# Design review: a helical minibinder for a polyhydroxyalkanoic acid synthase

## The starting interface

The starting design was a 64-residue, three-helix minibinder. Its target was polyhydroxyalkanoic acid synthase from unclassified Deltaproteobacteria, in a sequence that may represent a single domain. All structures and outcomes here are model predictions, not experimental measurements.

Target sequence: MPTLSRERVHNMSLDKAKETVEGIVEDVRQTYPMLVSNVEWNRDRTSAKVTGKMFKGDFTVNDTKVSIVLNLSLLAKPFMGKVEKRIDDKLVEYFG

Starting design: MEKVLEFLSKLFRKIDPYFDDNPEIMSLYVDMLEEAEGKSEEEQFRIMRRYEKKLKRAIREANQ

Computed backbone of the complex, before any changes:
């Protein structure tokens, strides 16, 4: 299964970083509604599992870093480059 | 599996200019992948050929 992994240091408060990750997750849900079947947040909202039939995604945030791991269906491999670019652009847009 | 991925790669190159800006084209491509997931190679090609016709039509309409 193709895997995309990104990690980024942030200089925000944890509360602000959580809000930022929530914003990214919601943006993905709104932009690609056909891909996202479910979003589950843990209790303290430091981790989200974003799933659909073609992928599983894990977004996490702590005091210093945000992390994204995506596992895509093999059939989704031909558009993997577009997925990578979109994620990189969102990280820049939201975390700078 | 190599032949399936080659087909999908060639098809994606055709739809790539439209993918982010055309919800119908995006949905058709994703629907094709979801329907093909888990099928035999023969069934995957049947599904992909059917969706290719739909995608080509949608591209023509987008260019009008």
């Amino acid at each position: 299964m193709p895997t995309l992994s990104r990690e980024r240091v942030h200089n925000m408060s944890l509360d602000k970083a959580k809000e930022t990750v929530e914003g990214i997750v919601e943006d993905v849900r709104q932009t690609y509604p056909m891909l996202v079947s479910n979003v589950e947040w843990n209790r303290d909202r430091t981790s989200a599992k974003v799933t659909g039939k073609m992928f599983k995604g894990d977004f996490t945030v702590n005091d210093t870093k945000v992390s994204i791991v995506l596992n895509l269906s093999l059939l989704a491999k031909p558009f993997m480059g577009k997925v990578e670019k979109r994620i990189d652009d969102k990280l820049v847009e939201y975390f700078g | 599996m190599e032949k399936v991925l080659e087909f999908l790669s060639k098809l994606f190159r055709k739809i790539d200019p439209y993918f982010d800006d055309n919800p119908e084209i995006m949905s058709l491509y994703v629907d094709m992948l979801e329907e093909a997931e888990g099928k035999s190679e023969e069934e995957q090609f049947r599904i992909m050929r059917r969706y290719e016709k739909k995608l080509k039509r949608a591209i023509r309409e987008a260019n009008q």

The binder met the target through its first two helices. At one end, its Met1, Leu5 and Leu8 covered target Leu74 and Leu75. Further along helix 1, Phe12 lay against target Phe79 and Lys82, with Phe19 also touching that lysine. Binder Asp16 and Asp20 both formed salt bridges to Lys82, and Asp20 hydrogen-bonded to target Tyr32.

On helix 2, Met26 and Val30 covered a target loop bearing Tyr32, Met34 and Leu35. Binder Tyr29 met target Phe79, Leu33 met target Leu75 and Ala76, and Glu34 met target Met54. Just past the helix, Glu37 hydrogen-bonded to target Ser73.

Each variant was built on and compared with the best design so far, called the parent. All mutations were in the binder.

## The target face from Leu74 to Lys82

The first variant tried leucine 5 to tyrosine, and binding to the target dropped in the model. Early in helix 1, the leucine had rested on target Leu74, whereas the tyrosine lay against Leu75, Lys77 and Pro78. Binder Val30 and Asp31 picked up target Lys53, but Phe19 lost target Lys82. In this parent, the ring's wider reach apparently did not repay the contacts given up.

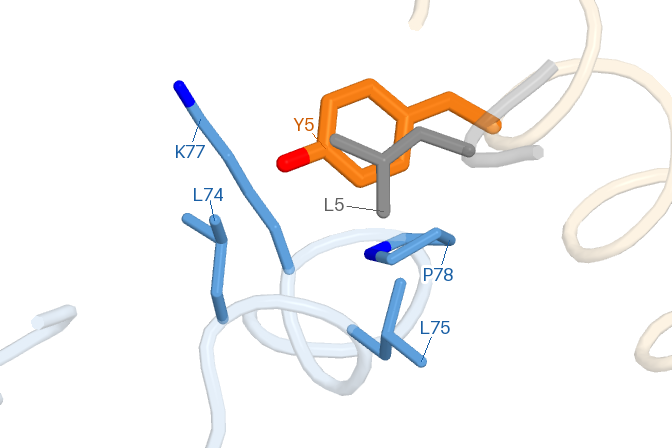
Leucine 5 to tyrosine beside target Leu74, Leu75, Lys77 and Pro78, with the old side chain in gray, the new one in orange and target residues in blue. Dashes in these pictures mark polar contacts in a single prediction; the text follows the consensus of the predictions, so the two can differ.

What phenylalanine 12 to alanine produced was weaker predicted binding. From the middle of helix 1, the ring had touched target Phe79 and Lys82, and the methyl group reached only Phe79. Binder Asp20 moved its salt bridge from target Lys82 to Arg86, Met26 came off target Tyr32, and Leu5 gained target Lys77. The cost may have come from how these particular neighbors resettled as much as from the missing ring.

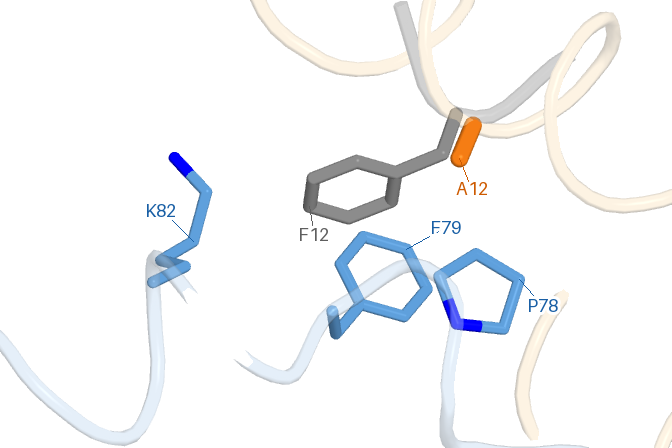
Phenylalanine 12 to alanine, with target Pro78, Phe79 and Lys82.

Combining methionine 1 to serine, leucine 5 to phenylalanine and leucine 33 to tyrosine destabilized the modelled complex. Ser1 only grazed target Leu74, where methionine had covered both Leu74 and Leu75, and Phe5 left Leu74 for Lys77 and Pro78. On helix 2, Tyr33 kept target Leu75, lost Ala76, reached Met54, and hydrogen-bonded to Ser73 and the Lys53 backbone. Binder Glu37 lost its own bond to Ser73. Uncovering the hydrophobic Leu74 may have outweighed the new polar contacts, though no mutation was isolated.

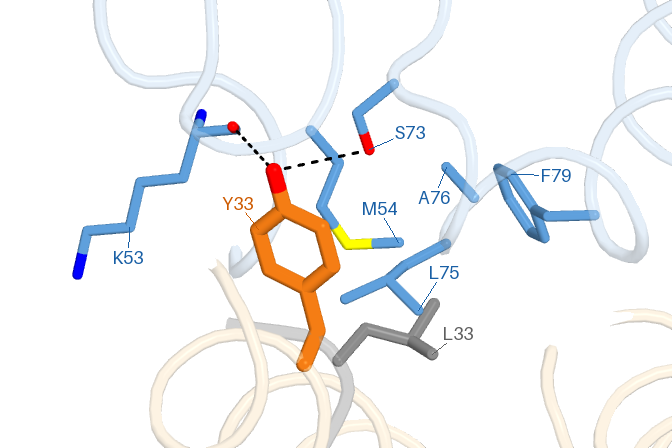
Leucine 33 to tyrosine among target Lys53, Met54, Ser73, Leu75 and Ala76.

The computed effect of phenylalanine 19 to tyrosine on binding was negative. Either ring, late in helix 1, lay against target Lys82, but with tyrosine the neighboring Asp20 lost both its hydrogen bond to target Tyr32 and its salt bridge to Lys82. The added hydroxyl probably disturbed this polar cluster without supplying a bond of its own.

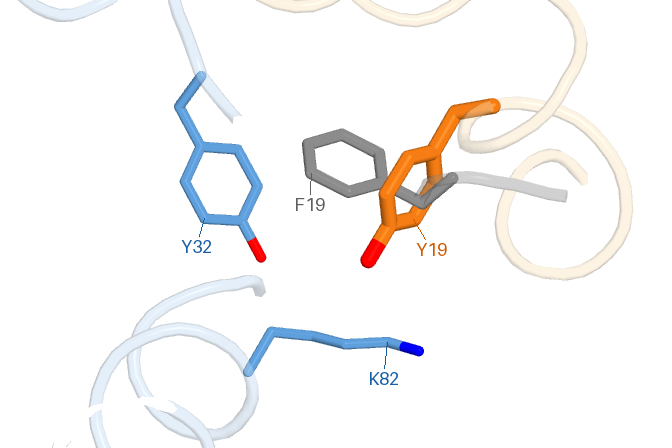
Phenylalanine 19 to tyrosine, with target Tyr32 and Lys82.

The next variant tried leucine 8 to isoleucine, phenylalanine 12 to tyrosine and aspartate 20 to tyrosine, and predicted binding fell sharply. The binder could not be placed reliably, so no new contacts could be read. These helix 1 positions had engaged target Leu75, Phe79, Lys82 and Tyr32. Losing the charge that paired with Lys82 was one plausible cause, and the poorer helix-forming tendency of isoleucine another. The starting design remained the parent.

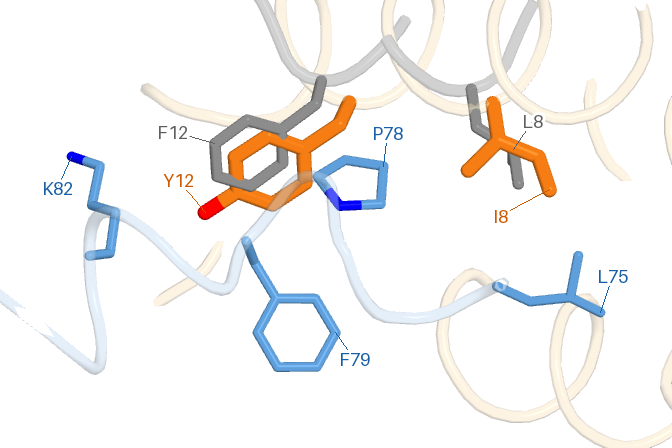
Phenylalanine 12 to tyrosine and leucine 8 to isoleucine, with target Leu75, Pro78, Phe79 and Lys82.

## The target surface from Thr31 to Leu35

Together, leucine 5 to tyrosine, proline 23 to leucine and methionine 26 to glutamine produced tighter predicted binding. Early in helix 2, Pro23 had made no lasting contact, while Leu23 lay on the nonpolar side chains of target Pro33 and Met34. Gln26 kept the methionine's contacts with target Tyr32 and Met34, added Leu35, and hydrogen-bonded to the Thr31 backbone. Tyr5 traded target Leu74 for Lys77 and Pro78. Binder Phe19 and Asp20 also gained contacts around the loop, although Val30 lost target Met34 and Glu37 its bond to target Ser73.

Because Tyr5 alone had been unfavorable, the helix 2 pair probably supplied the gain or changed how the tyrosine fitted. Their separate shares were unknown. All three mutations were carried forward in the new parent.

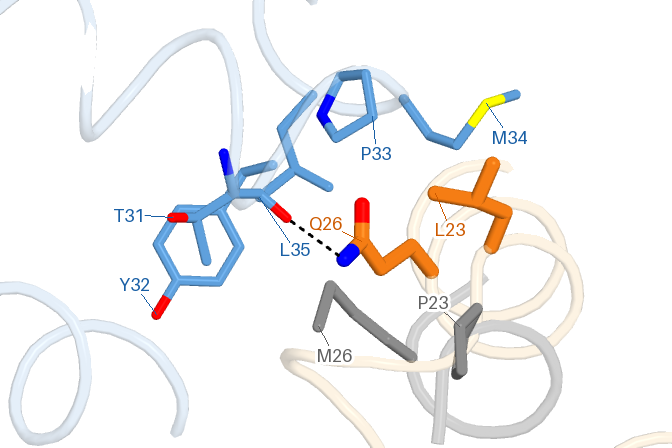
Methionine 26 to glutamine and proline 23 to leucine, along target Thr31 to Leu35.

## The rim of the interface

Changing glutamine 44 to serine left the modelled complex about as stable as before. This helix 3 residue had only brushed target Leu75, and the shorter serine made no consistent contact. There seemed to be little at stake here, and the parent was kept.

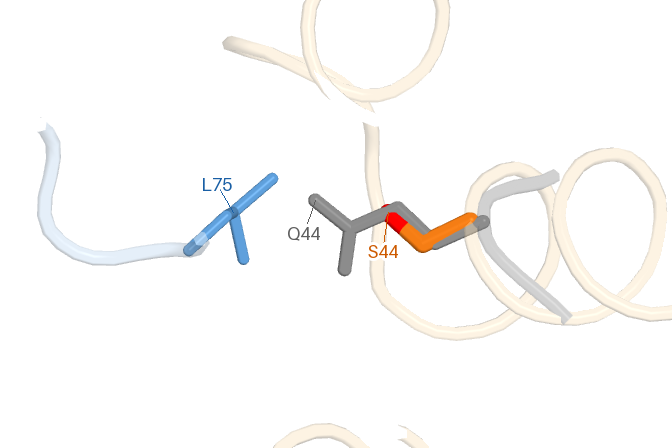
Glutamine 44 to serine, with target Leu75.

The predicted effect of glutamate 34 to serine on binding was roughly neutral. In the parent, this helix 2 glutamate lay against target Lys53 and formed a salt bridge with it, while serine hardly reached the lysine. Ion pairs often contribute little where water competes for both charges, which may explain the tolerance. The mutation was not adopted.

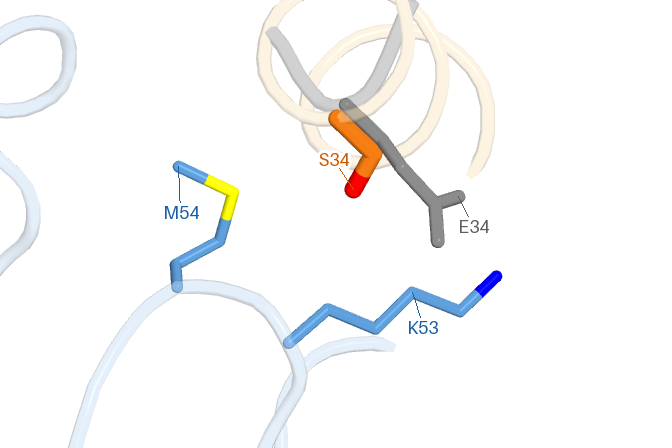
Glutamate 34 to serine, with target Lys53 and Met54.

When glutamate 37 to lysine was tried, binding rose in the model. In the loop after helix 2, the glutamate had skimmed target Ser73 and Leu75, and the lysine skimmed only Leu75. Binder Glu34 also lost its salt bridge to target Lys53. These contacts did not explain the gain, although a charge reversal could act at longer range or within the binder. This variant became the parent.

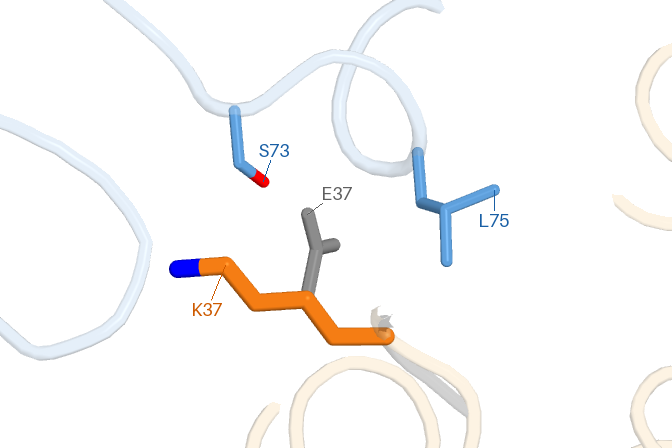
Glutamate 37 to lysine, with target Ser73 and Leu75.

What serine 27 to glycine produced was essentially unaltered predicted binding. The serine, on helix 2, had rested against target Met34, and glycine kept only a trace of that contact. Binder Leu23 and Gln26 also covered Met34, perhaps making the small side chain dispensable. The parent kept Ser27.

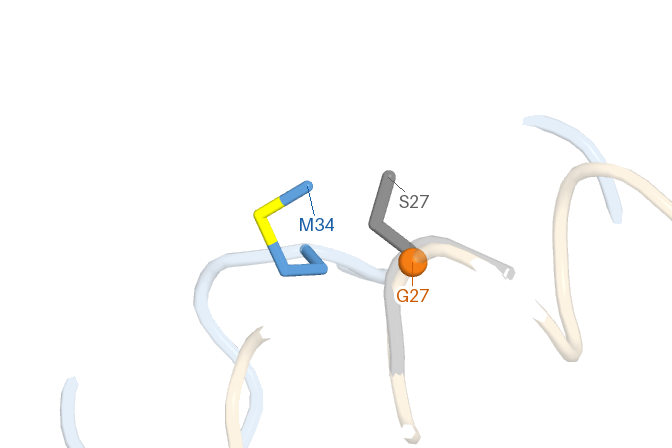
Serine 27 to glycine, with target Met34.

## The center, around target Tyr32, Lys82 and Arg86

The outcome of leucine 8 to tryptophan, aspartate 20 to glutamate and leucine 33 to histidine was a less stable computed complex. Trp8 added target Pro78 to the existing Leu75 contact. Glu20 kept the bonds to target Tyr32 and Lys82 but lacked the salt bridge to Arg86 that aspartate made in this parent. His33 gave up target Ala76, met Met54 and hydrogen-bonded to Ser73. Elsewhere, binder Met1 left target Leu75, and Phe12 and Phe19 both left Lys82. The larger side chains may have shifted helix 1, though none could be blamed individually.

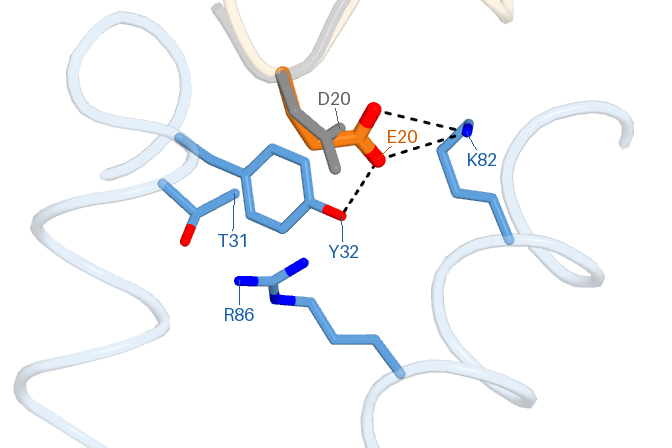
Aspartate 20 to glutamate among target Thr31, Tyr32, Lys82 and Arg86.

The effect of leucine 8 to phenylalanine, aspartate 20 to alanine and glutamine 26 to glycine on predicted binding was strongly negative. No trustworthy bound arrangement emerged. Alanine could not reproduce the aspartate's bonds to target Tyr32, Lys82 and Arg86, and glycine lacked the amide that had reached the backbone of target Thr31 and Met34. Removing both polar groups was a likely cause, but the larger ring opposite target Leu75 may have contributed.

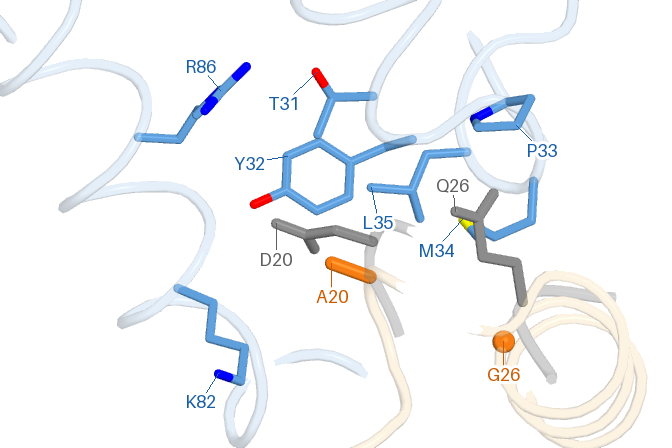
Aspartate 20 to alanine and glutamine 26 to glycine, with target Thr31 to Leu35, Lys82 and Arg86.

Phenylalanine 12 to alanine was tried again, now in the parent carrying Tyr5, Leu23, Gln26 and Lys37, and modelled binding rose. The ring had touched target Pro78, Phe79 and Lys82. Alanine kept the latter two, while binder Leu8 took over Pro78. Asp16 moved its salt bridge from target Lys82 to Arg86 and added a backbone hydrogen bond there, although Met1 lost target Leu75 and Phe19 lost Lys82.

The same mutation had hurt the starting design, so its effect depended on the surrounding sequence. With more contacts holding the target loop, a small residue may have let helix 1 settle favorably. Ala12 was carried forward.

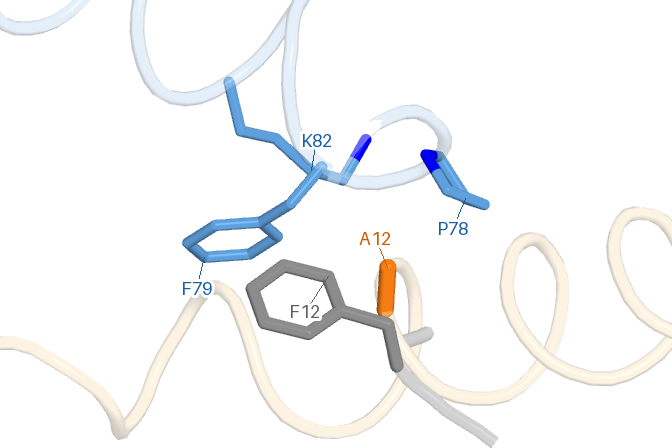
Phenylalanine 12 to alanine, opposite target Pro78, Phe79 and Lys82.

## Helix 2 and the patch around target Met54 and Leu75

What serine 9 to alanine, leucine 33 to alanine and glutamate 34 to serine produced was much weaker predicted binding. Position 9, on helix 1, scarcely met target Pro78 either way. Ala33 kept target Met54 and Leu75 but lost Ala76, and Ser34 largely let go of Lys53. Despite some new contacts elsewhere, binder Tyr5 lost its hydrogen bond to the target Leu74 backbone, and Asp16 returned from Arg86 to Lys82. Since Ser34 had been tolerated in an earlier parent, lost hydrophobic bulk at position 33 was the leading suspect, though unproven.

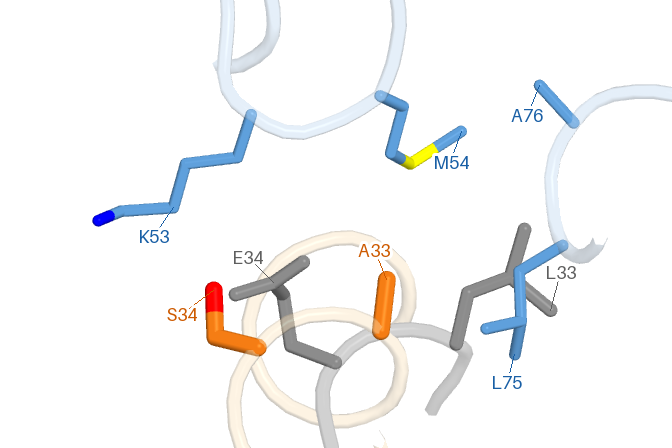
Leucine 33 to alanine and glutamate 34 to serine, with target Lys53, Met54, Leu75 and Ala76.

Combining leucine 8 to lysine, glutamine 26 to glutamate and glutamate 34 to methionine greatly destabilized the modelled complex, leaving the binder's position uncertain. Lysine put a charge where leucine had covered the nonpolar target Leu75 and Pro78. Glutamate, unlike glutamine, could not donate a side-chain hydrogen bond to the target Thr31 backbone. Either change might account for the loss, and the role of methionine opposite target Lys53 was unresolved.

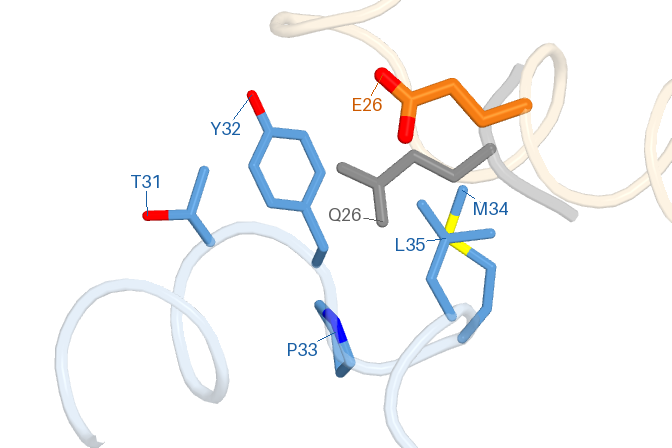
Glutamine 26 to glutamate, with target Thr31 to Leu35.

The computed effect of methionine 1 to glycine, glutamine 26 to asparagine and leucine 33 to threonine on binding was severely negative. Again there was no dependable placement to inspect. Each mutation shortened a contacting side chain: asparagine may have fallen short of target Thr31, while glycine and threonine offered less nonpolar surface to target Leu74 and to Met54, Leu75 and Ala76. The parent was retained.

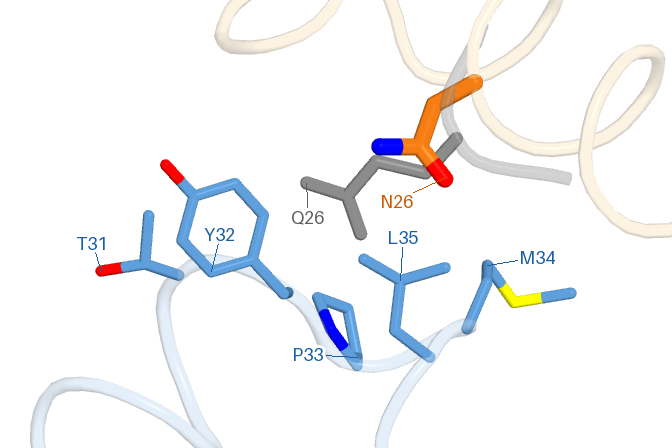
Glutamine 26 to asparagine, with target Thr31 to Leu35.

## The whole interface

The best design carried leucine 5 to tyrosine, phenylalanine 12 to alanine, proline 23 to leucine, methionine 26 to glutamine and glutamate 37 to lysine. Its predicted binding was far better than that of the starting design, and its interface was modelled with confidence.

Best design: MEKVYEFLSKLARKIDPYFDDNLEIQSLYVDMLEEAKGKSEEEQFRIMRRYEKKLKRAIREANQ

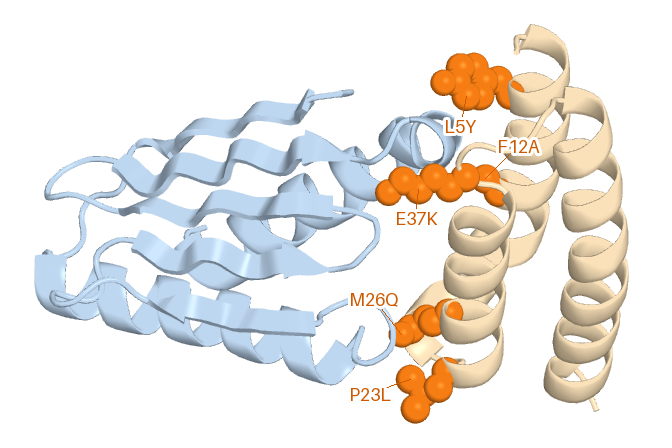
The whole complex, with the target in pale blue, the binder in pale orange and side chains that differ from the start as orange spheres.

The predictions favored a binder that covered both the target's Leu74 to Phe79 face and its Thr31 to Leu35 stretch. On the first, they favored Met1 over target Leu74 and medium-sized hydrophobic side chains, Leu8 and Leu33, around target Leu75. On the second, they favored nonpolar Phe19 and Leu23, with Gln26 supplying an amide long enough to reach the target backbone. Acidic Asp16 and Asp20 faced target Lys82 and Arg86, with Asp20 also bonding to Tyr32.

Tyr5 and Ala12 appeared in improved designs only alongside Leu23 and Gln26, and each was unfavorable alone. Lysine was preferred to glutamate at position 37 for no evident contact reason, while positions 27, 34 and 44 tolerated smaller residues.

The predictions argued against a hydroxyl on Phe19. They also disfavored every variant that replaced Leu8, Asp20, Gln26 or Leu33, although those positions changed only in combinations, so their individual importance remained an inference. Larger side chains that gained local contacts while established ones slipped elsewhere were often a poor trade.